The starting design is a 64-residue minibinder that rests mainly on its third helix against the target, a NifU N-terminal domain-containing protein of the NIF FeS cluster assembly system from candidate-phyla bacteria.

Target: MMDLYAENIMDHYKNPRFKGSLSKKSVSVTQKEANHSCGDIMEIDLEIHDENLKNIAWRGEGCAISQSAMSILLEEIKNLPVSEILKLKKEDTYKMLGVPISARRSKCATLSLLTLKNAILKYQNKNLLHFVDILE

Starting binder: RIDELLKEAKEALKKETKKGAEKGLEIVKEMEKIGGKDKIVIKTARRIVEKYMERLKREKLFKF

Co-folded model of the target and the binder:
Amino acid sequence: MMDLYAENIMDHYKNPRFKGSLSKKSVSVTQKEANHSCGDIMEIDLEIHDENLKNIAWRGEGCAISQSAMSILLEEIKNLPVSEILKLKKEDTYKMLGVPISARRSKCATLSLLTLKNAILKYQNKNLLHFVDILE
Amino acid sequence: RIDELLKEAKEALKKETKKGAEKGLEIVKEMEKIGGKDKIVIKTARRIVEKYMERLKREKLFKF
Repeated sequence: MMDLYAENIMDHYKNPRFKGSLSKKSVSVTQKEANHSCGDIMEIDLEIHDENLKNIAWRGEGCAISQSAMSILLEEIKNLPVSEILKLKKEDTYKMLGVPISARRSKCATLSLLTLKNAILKYQNKNLLHFVDILE
Repeated sequence: RIDELLKEAKEALKKETKKGAEKGLEIVKEMEKIGGKDKIVIKTARRIVEKYMERLKREKLFKF
């Protein structure tokens, strides 16, 4: 029996949306985050105009959960103002993935959200989050 | 609640039938009326249902 959410994860893992880099002329901020527990890394470029994302690109290495979570997240939030993006929580990420996320995989599932929020916070000249701020 | 509707939509979509796909879409539309803080999660669900219905049209010649 087919699980459509698991299929969506595999699609986003194999065909990641927004993967790449922005030109240096257009980039507003670049942020890199790592999950040292599993070796996943992510880097994101944002072009931010008037509290909106004009362009997004990301790159990194990691498991299917971390890669697909970034691809799914970005597809859904690309038209939101940054203030709404900053309100997202780990539960939103889990619900978008739509499969059970064990405690062991919680950092894999949320590395995308951490990277995205910290890119926005860096642009705003604010203190950055750590995994503890998202997971607790 | 949105969590219960998501579960129901997943169960409806597990069937490879026109009725299952139509039920899943109906549930997503109900979630969209509720909206609120779960707006992004509902958008993902909508996208998954639409992708599935498009596949059924192509592979099983169903019309929706």

Every structure and outcome here comes from computation, with nothing measured by experiment.

Along helix 3, the binder's I40, V41 and T44 cover a patch around the target's M96, while its I48 and Y52 lie against the target's L4. The binder's R47, K51 and R55 form salt bridges with acidic target residues, and helix 1 reaches the target's N-terminus. Every substitution below is made in the binder, on the running best.

## Step 1: Y52W

Does Y52W make the association less stable? No, predicted stability is about the same. Tyrosine rests against the target's L4, and tryptophan keeps that contact while also reaching its M2. The extra reach brings no clear gain, so Y52 stays.

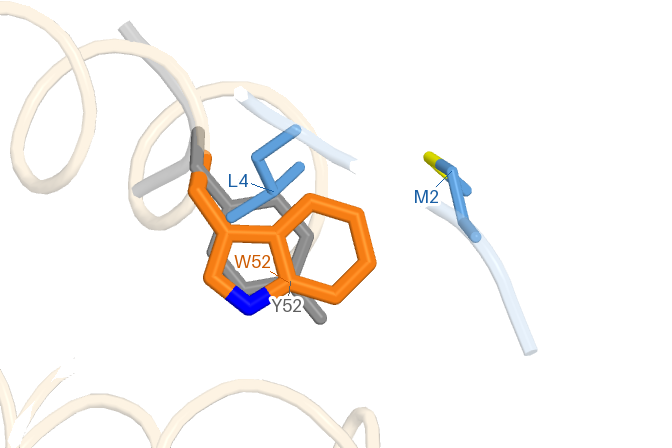
Y52W, with the old side chain in gray, the new one in orange and the target's M2 and L4 in blue. The close-ups each come from a single predicted structure, whose polar contacts are dashed; the text follows the consensus of the predictions, so the two can differ.

## Step 2: K10S

If we introduce K10S, should we expect the binder to improve? No, expect a decline. In helix 1, K10 lies along the target's Y5 and hydrogen-bonds to the backbone of its G98. The variant cannot be placed reliably, but serine is probably too short for either job. K10 stays.

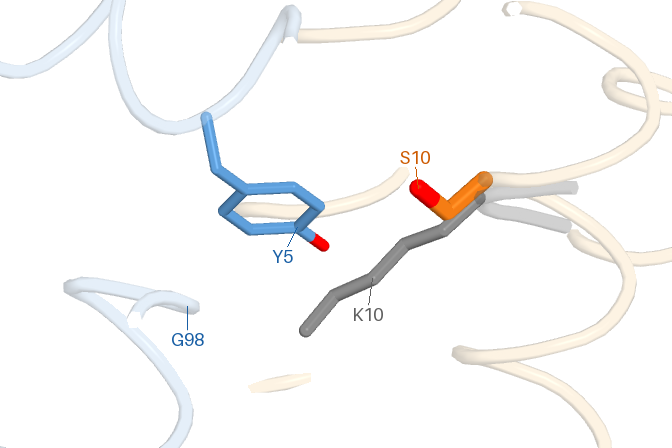
K10S, laid onto the earlier design's pose, beside the target's Y5 and G98.

## Step 3: D3P and K51Q

How would binding shift with D3P and K51Q? It is predicted to weaken. The binder's D3 pairs with the target's K95, and its K51 with the target's D11. Neither replacement is charged, and with the variant's position uncertain, we cannot say which matters more. Both are dropped.

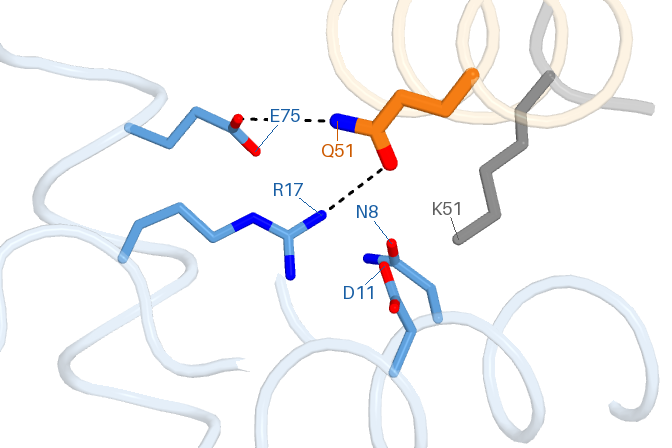
K51Q with the target's N8, D11, R17 and E75.

## Step 4: K51N and R55Y

Would a variant with K51N and R55Y bind more weakly than the running best, or more strongly? Far more weakly, by prediction. Helix 3 gives up the charges that pair with the target's D11 and E7. That is a plausible cause, though no dependable arrangement emerges to check it against, and neither substitution is kept.

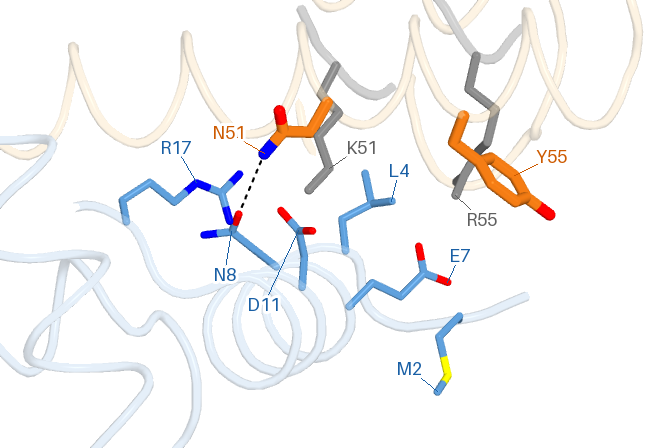
K51N and R55Y near the target's L4, E7, N8 and D11.

## Step 5: K10N and V41S

Do K10N and V41S make the association less stable? Yes, it is computed to be much less stable, and both are discarded. Asparagine lacks lysine's reach toward the target's Y5 and G98, while serine offers less nonpolar surface than valine to the target's D92 and K95. Either could hurt, and the new contacts remain uncertain.

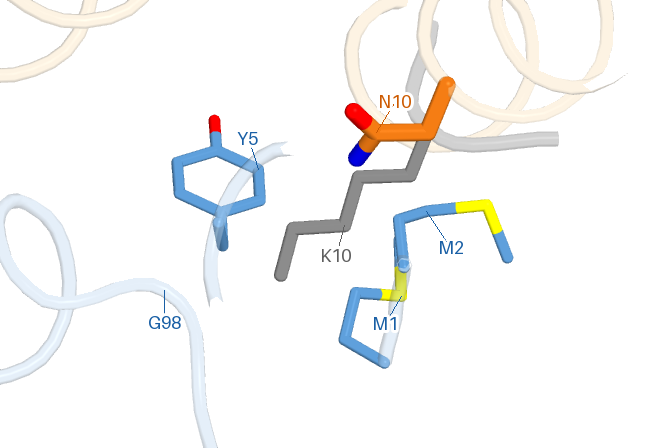
K10N beside the target's M1, M2, Y5 and G98.

## Step 6: D38G and T44R

Should we expect an improvement from D38G with T44R? No, expect a steep decline. The binder's loop residue D38 forms a salt bridge with the target's K95, and T44 sits against the target's E76 and M96, hydrogen-bonding to the former. Glycine may loosen the loop, or arginine may fit poorly, but the variant has no trustworthy placement to tell us. Neither carries forward.

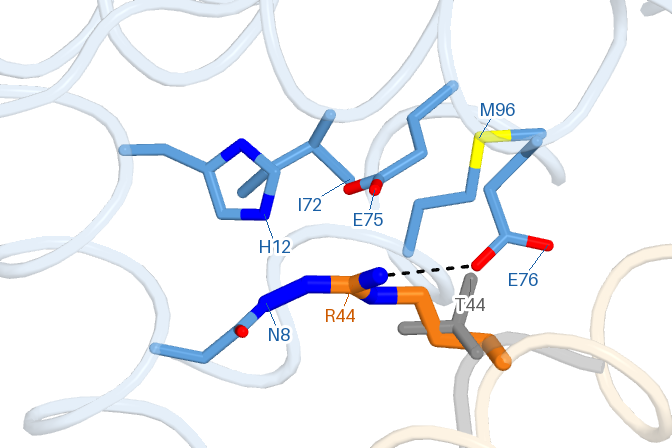
T44R among the target's N8, H12, I72, E75, E76 and M96.

## Step 7: Y52L and R55E

What happens to binding if the binder takes on Y52L and R55E? It weakens in the model. Leucine still touches the target's L4, as tyrosine does, but at binder position 55 a salt bridge to the target's E7 gives way to acid facing acid. Repulsion is the likely culprit, and the pair is set aside.

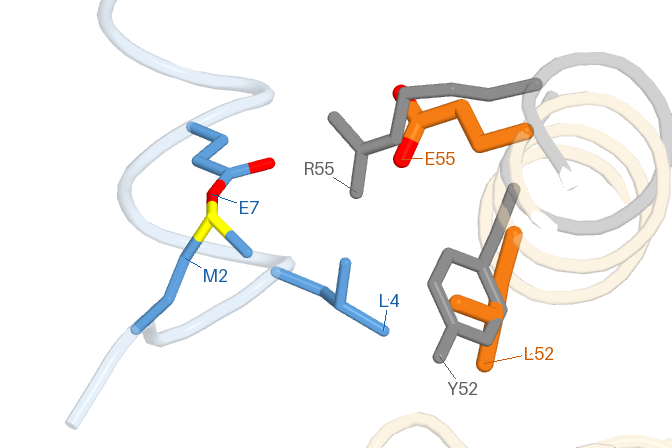
R55E and Y52L with the target's M2, L4 and E7.

## Step 8: Y52L

Would Y52L alone bind more weakly than the running best, or more strongly? More strongly, the prediction says, and it becomes the running best. The partner is still the target's L4, so perhaps leucine simply fits it better. The gain comes even though the binder's E16 now sits near the target's like-charged E7. It also points to R55E as the harmful half of step 7.

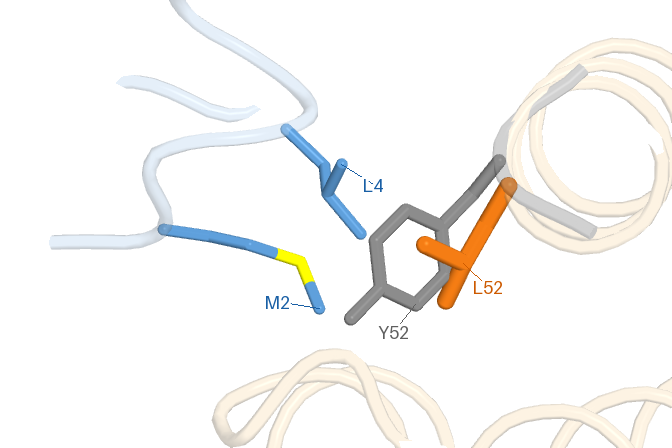
Y52L beside the target's M2 and L4.

## Step 9: D38A and L52I

Do D38A and L52I destabilize the association? Yes, predicted stability falls sharply, and the binder's position becomes unclear. Alanine cannot form a salt bridge with the target's K95. Isoleucine branches closer to the backbone than leucine, which may suit the helix or the target's L4 less well. We cannot separate these effects, and both substitutions are dropped.

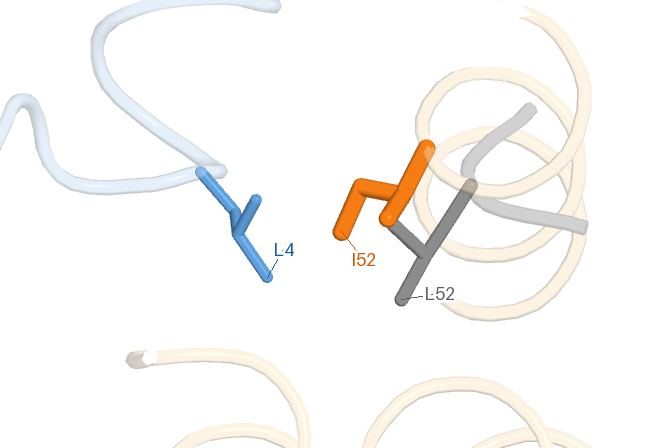
L52I beside the target's L4.

## Step 10: R47Y

If we introduce R47Y, should the binder improve? No, expect a large decline. From the middle of helix 3, R47 lies across the target's E75 and E76 and forms salt bridges with both. The variant's contacts are unresolved, but a neutral ring seems a poor match for this acidic patch. R47 stays.

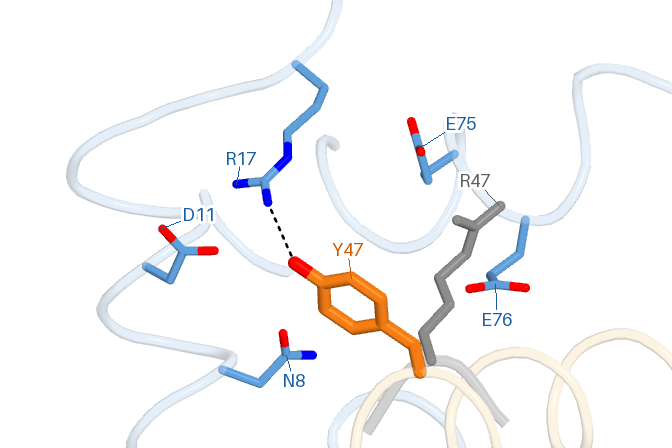
R47Y with the target's N8, D11, R17, E75 and E76.

## Step 11: E16R and K51F

How would binding shift with E16R and K51F? It is predicted to strengthen, and both join the running best. At binder loop position 16, arginine turns repulsion from the target's E7 into a salt bridge, touches its M1 and hydrogen-bonds to the backbone of its M2.

Phenylalanine at binder position 51 gives up the salt bridge to the target's D11, but removes a positive charge near the target's R17 and spreads over its L4, E7, N8 and D11. Elsewhere, the binder's D3 and D38 lose their bridges to the target's K95. Either substitution, or both, could supply the net gain.

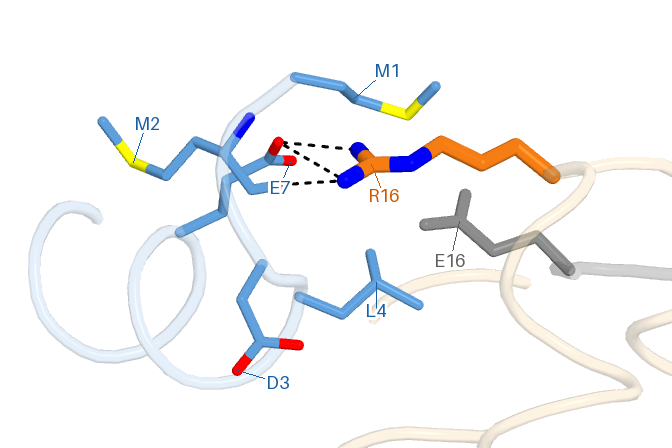
E16R with the target's M1, M2, D3, L4 and E7.

## Step 12: T44H

Is the T44H variant weaker or stronger than the running best? Its computed binding is stronger, so H44 carries forward. Threonine at this point touches the target's Y5 and hydrogen-bonds to the backbone of its K95. Histidine instead nestles against the target's I72, E76 and M96, hydrogen-bonding to E76 and the M96 backbone. A compact polar ring appears to suit this partly nonpolar site. The binder's D3 and K10 also recover their polar contacts.

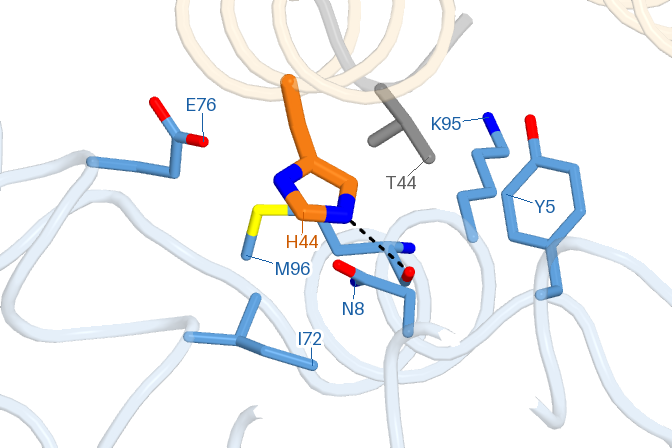
T44H among the target's Y5, N8, I72, E76, K95 and M96.

## Step 13: V41W and K43R

Do V41W and K43R make the association less stable? Yes, modelled stability drops, and neither is kept. Tryptophan meets the target's D92 and K95, just as valine does. Arginine keeps lysine's hydrogen bond to the backbone of the target's E76 and adds a salt bridge to that residue. These contacts do not explain the decline.

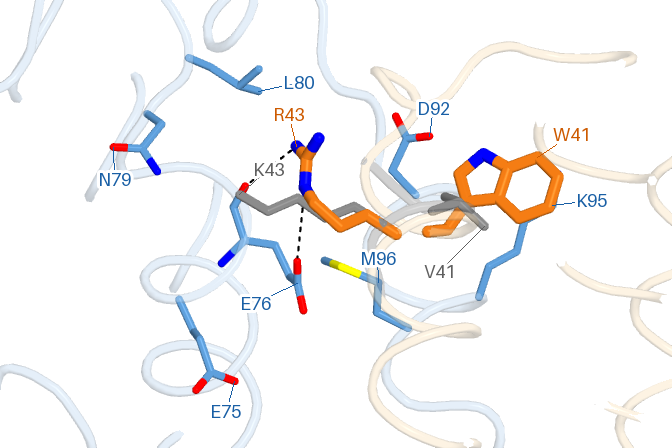
V41W and K43R near the target's E76, L80, D92, K95 and M96.

## Step 14: V41T

Should we expect V41T to improve the binder? No, expect a decline. Threonine has nearly valine's shape, with a hydroxyl replacing a methyl. It keeps contact with the target's K95 but not D92, and the binder's H44 loses touch with the target's I72. The position seems to prefer a small nonpolar side chain, so V41 stays.

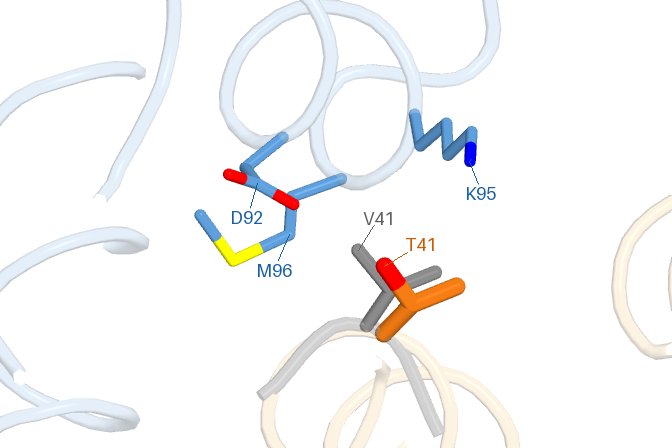
V41T beside the target's D92, K95 and M96.

## Step 15: A45Q and E59K

How does binding respond to A45Q and E59K? It is expected to strengthen, and the pair enters the running best. Neither original helix 3 residue has a lasting contact with the target. Glutamine now reaches far enough to hydrogen-bond to the target's Y5, while lysine only grazes its M1. The hydrogen bond is the more visible explanation, but added positive charge may also help against an acidic target.

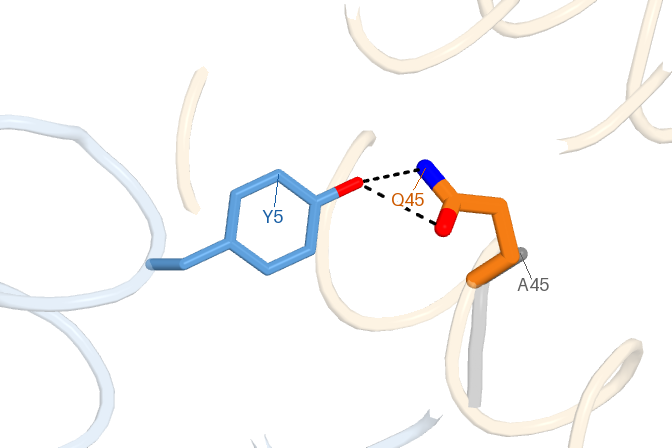
A45Q beside the target's Y5.

## Step 16: L52W

Would the L52W variant bind more weakly or more strongly? Much more weakly, by prediction, so L52 stays. Both side chains touch the target's L4, so the contacts leave the loss unexplained. Since tryptophan only matches tyrosine in step 1, and leucine beats tyrosine in step 8, we can infer that a large ring fits less well here.

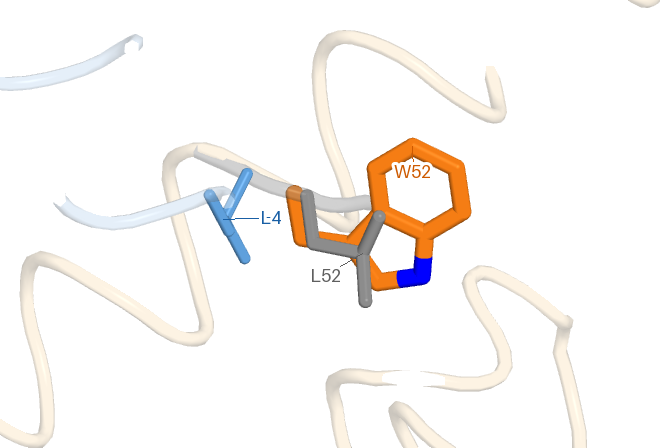
L52W beside the target's L4.

## Step 17: G35H and K43R

Do G35H and K43R make the association less stable? No, computed stability is about the same, and the running best stands. Binder loop position 35 makes no consistent target contact either way. R43 adds a hydrogen bond to the backbone of the target's K78 and touches its L80, but the binder's I40 loses that same partner, so the changes may cancel.

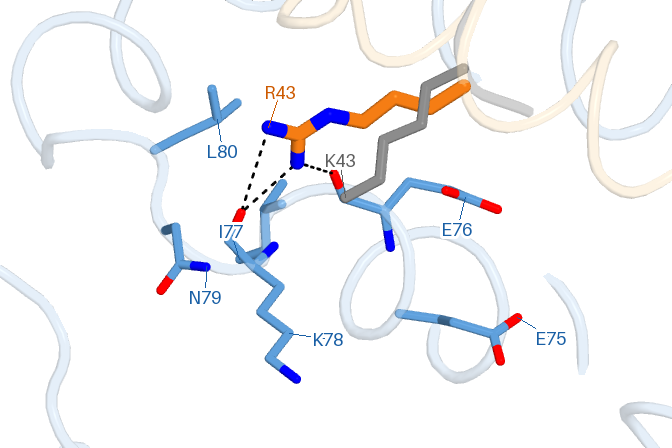
K43R with the target's E76, K78 and L80.

## The final design and what the target wants

The overall best carries E16R, T44H, A45Q, K51F, Y52L and E59K. It is predicted to bind far better than the start, with a confidently modelled interface.

Final binder: RIDELLKEAKEALKKRTKKGAEKGLEIVKEMEKIGGKDKIVIKHQRRIVEFLMERLKRKKLFKF

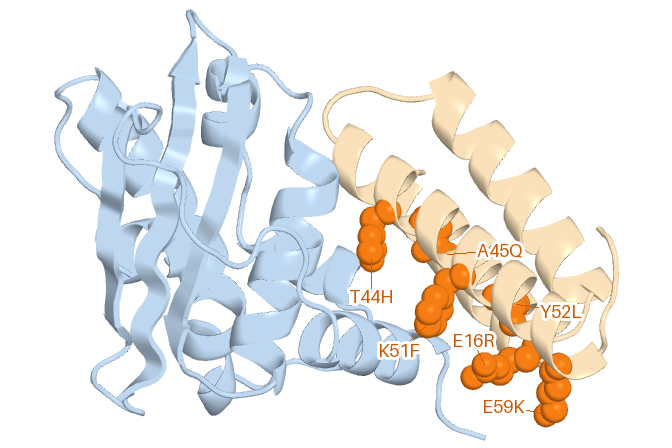
The final complex, with the target in pale blue, the binder in pale orange and the side chains that differ from the start as orange spheres.

The predictions favor a helix 3 that offers nonpolar side chains to two patches. The binder's I40 and V41 cover the region around the target's L80, K95 and M96, while its I48, F51 and L52 gather around the target's L4. Single substitutions support valine at binder position 41, leucine at 52 and, between the patches, a histidine at 44 that both fills space and hydrogen-bonds.

Around this core, they favor long, positive binder side chains: R47 for the target's E75 and E76, R16 and R55 for its E7, and K10 for its Y5 and G98. The binder's Q45 adds a hydrogen bond to the target's Y5, although Q45 with K59, like R16 with F51, is supported only as a pair.

In the binder, the predictions argue against shortening K10, making position 41 polar, trading R47 for a neutral ring, putting a bulky aromatic at 52 or placing an acid at 55.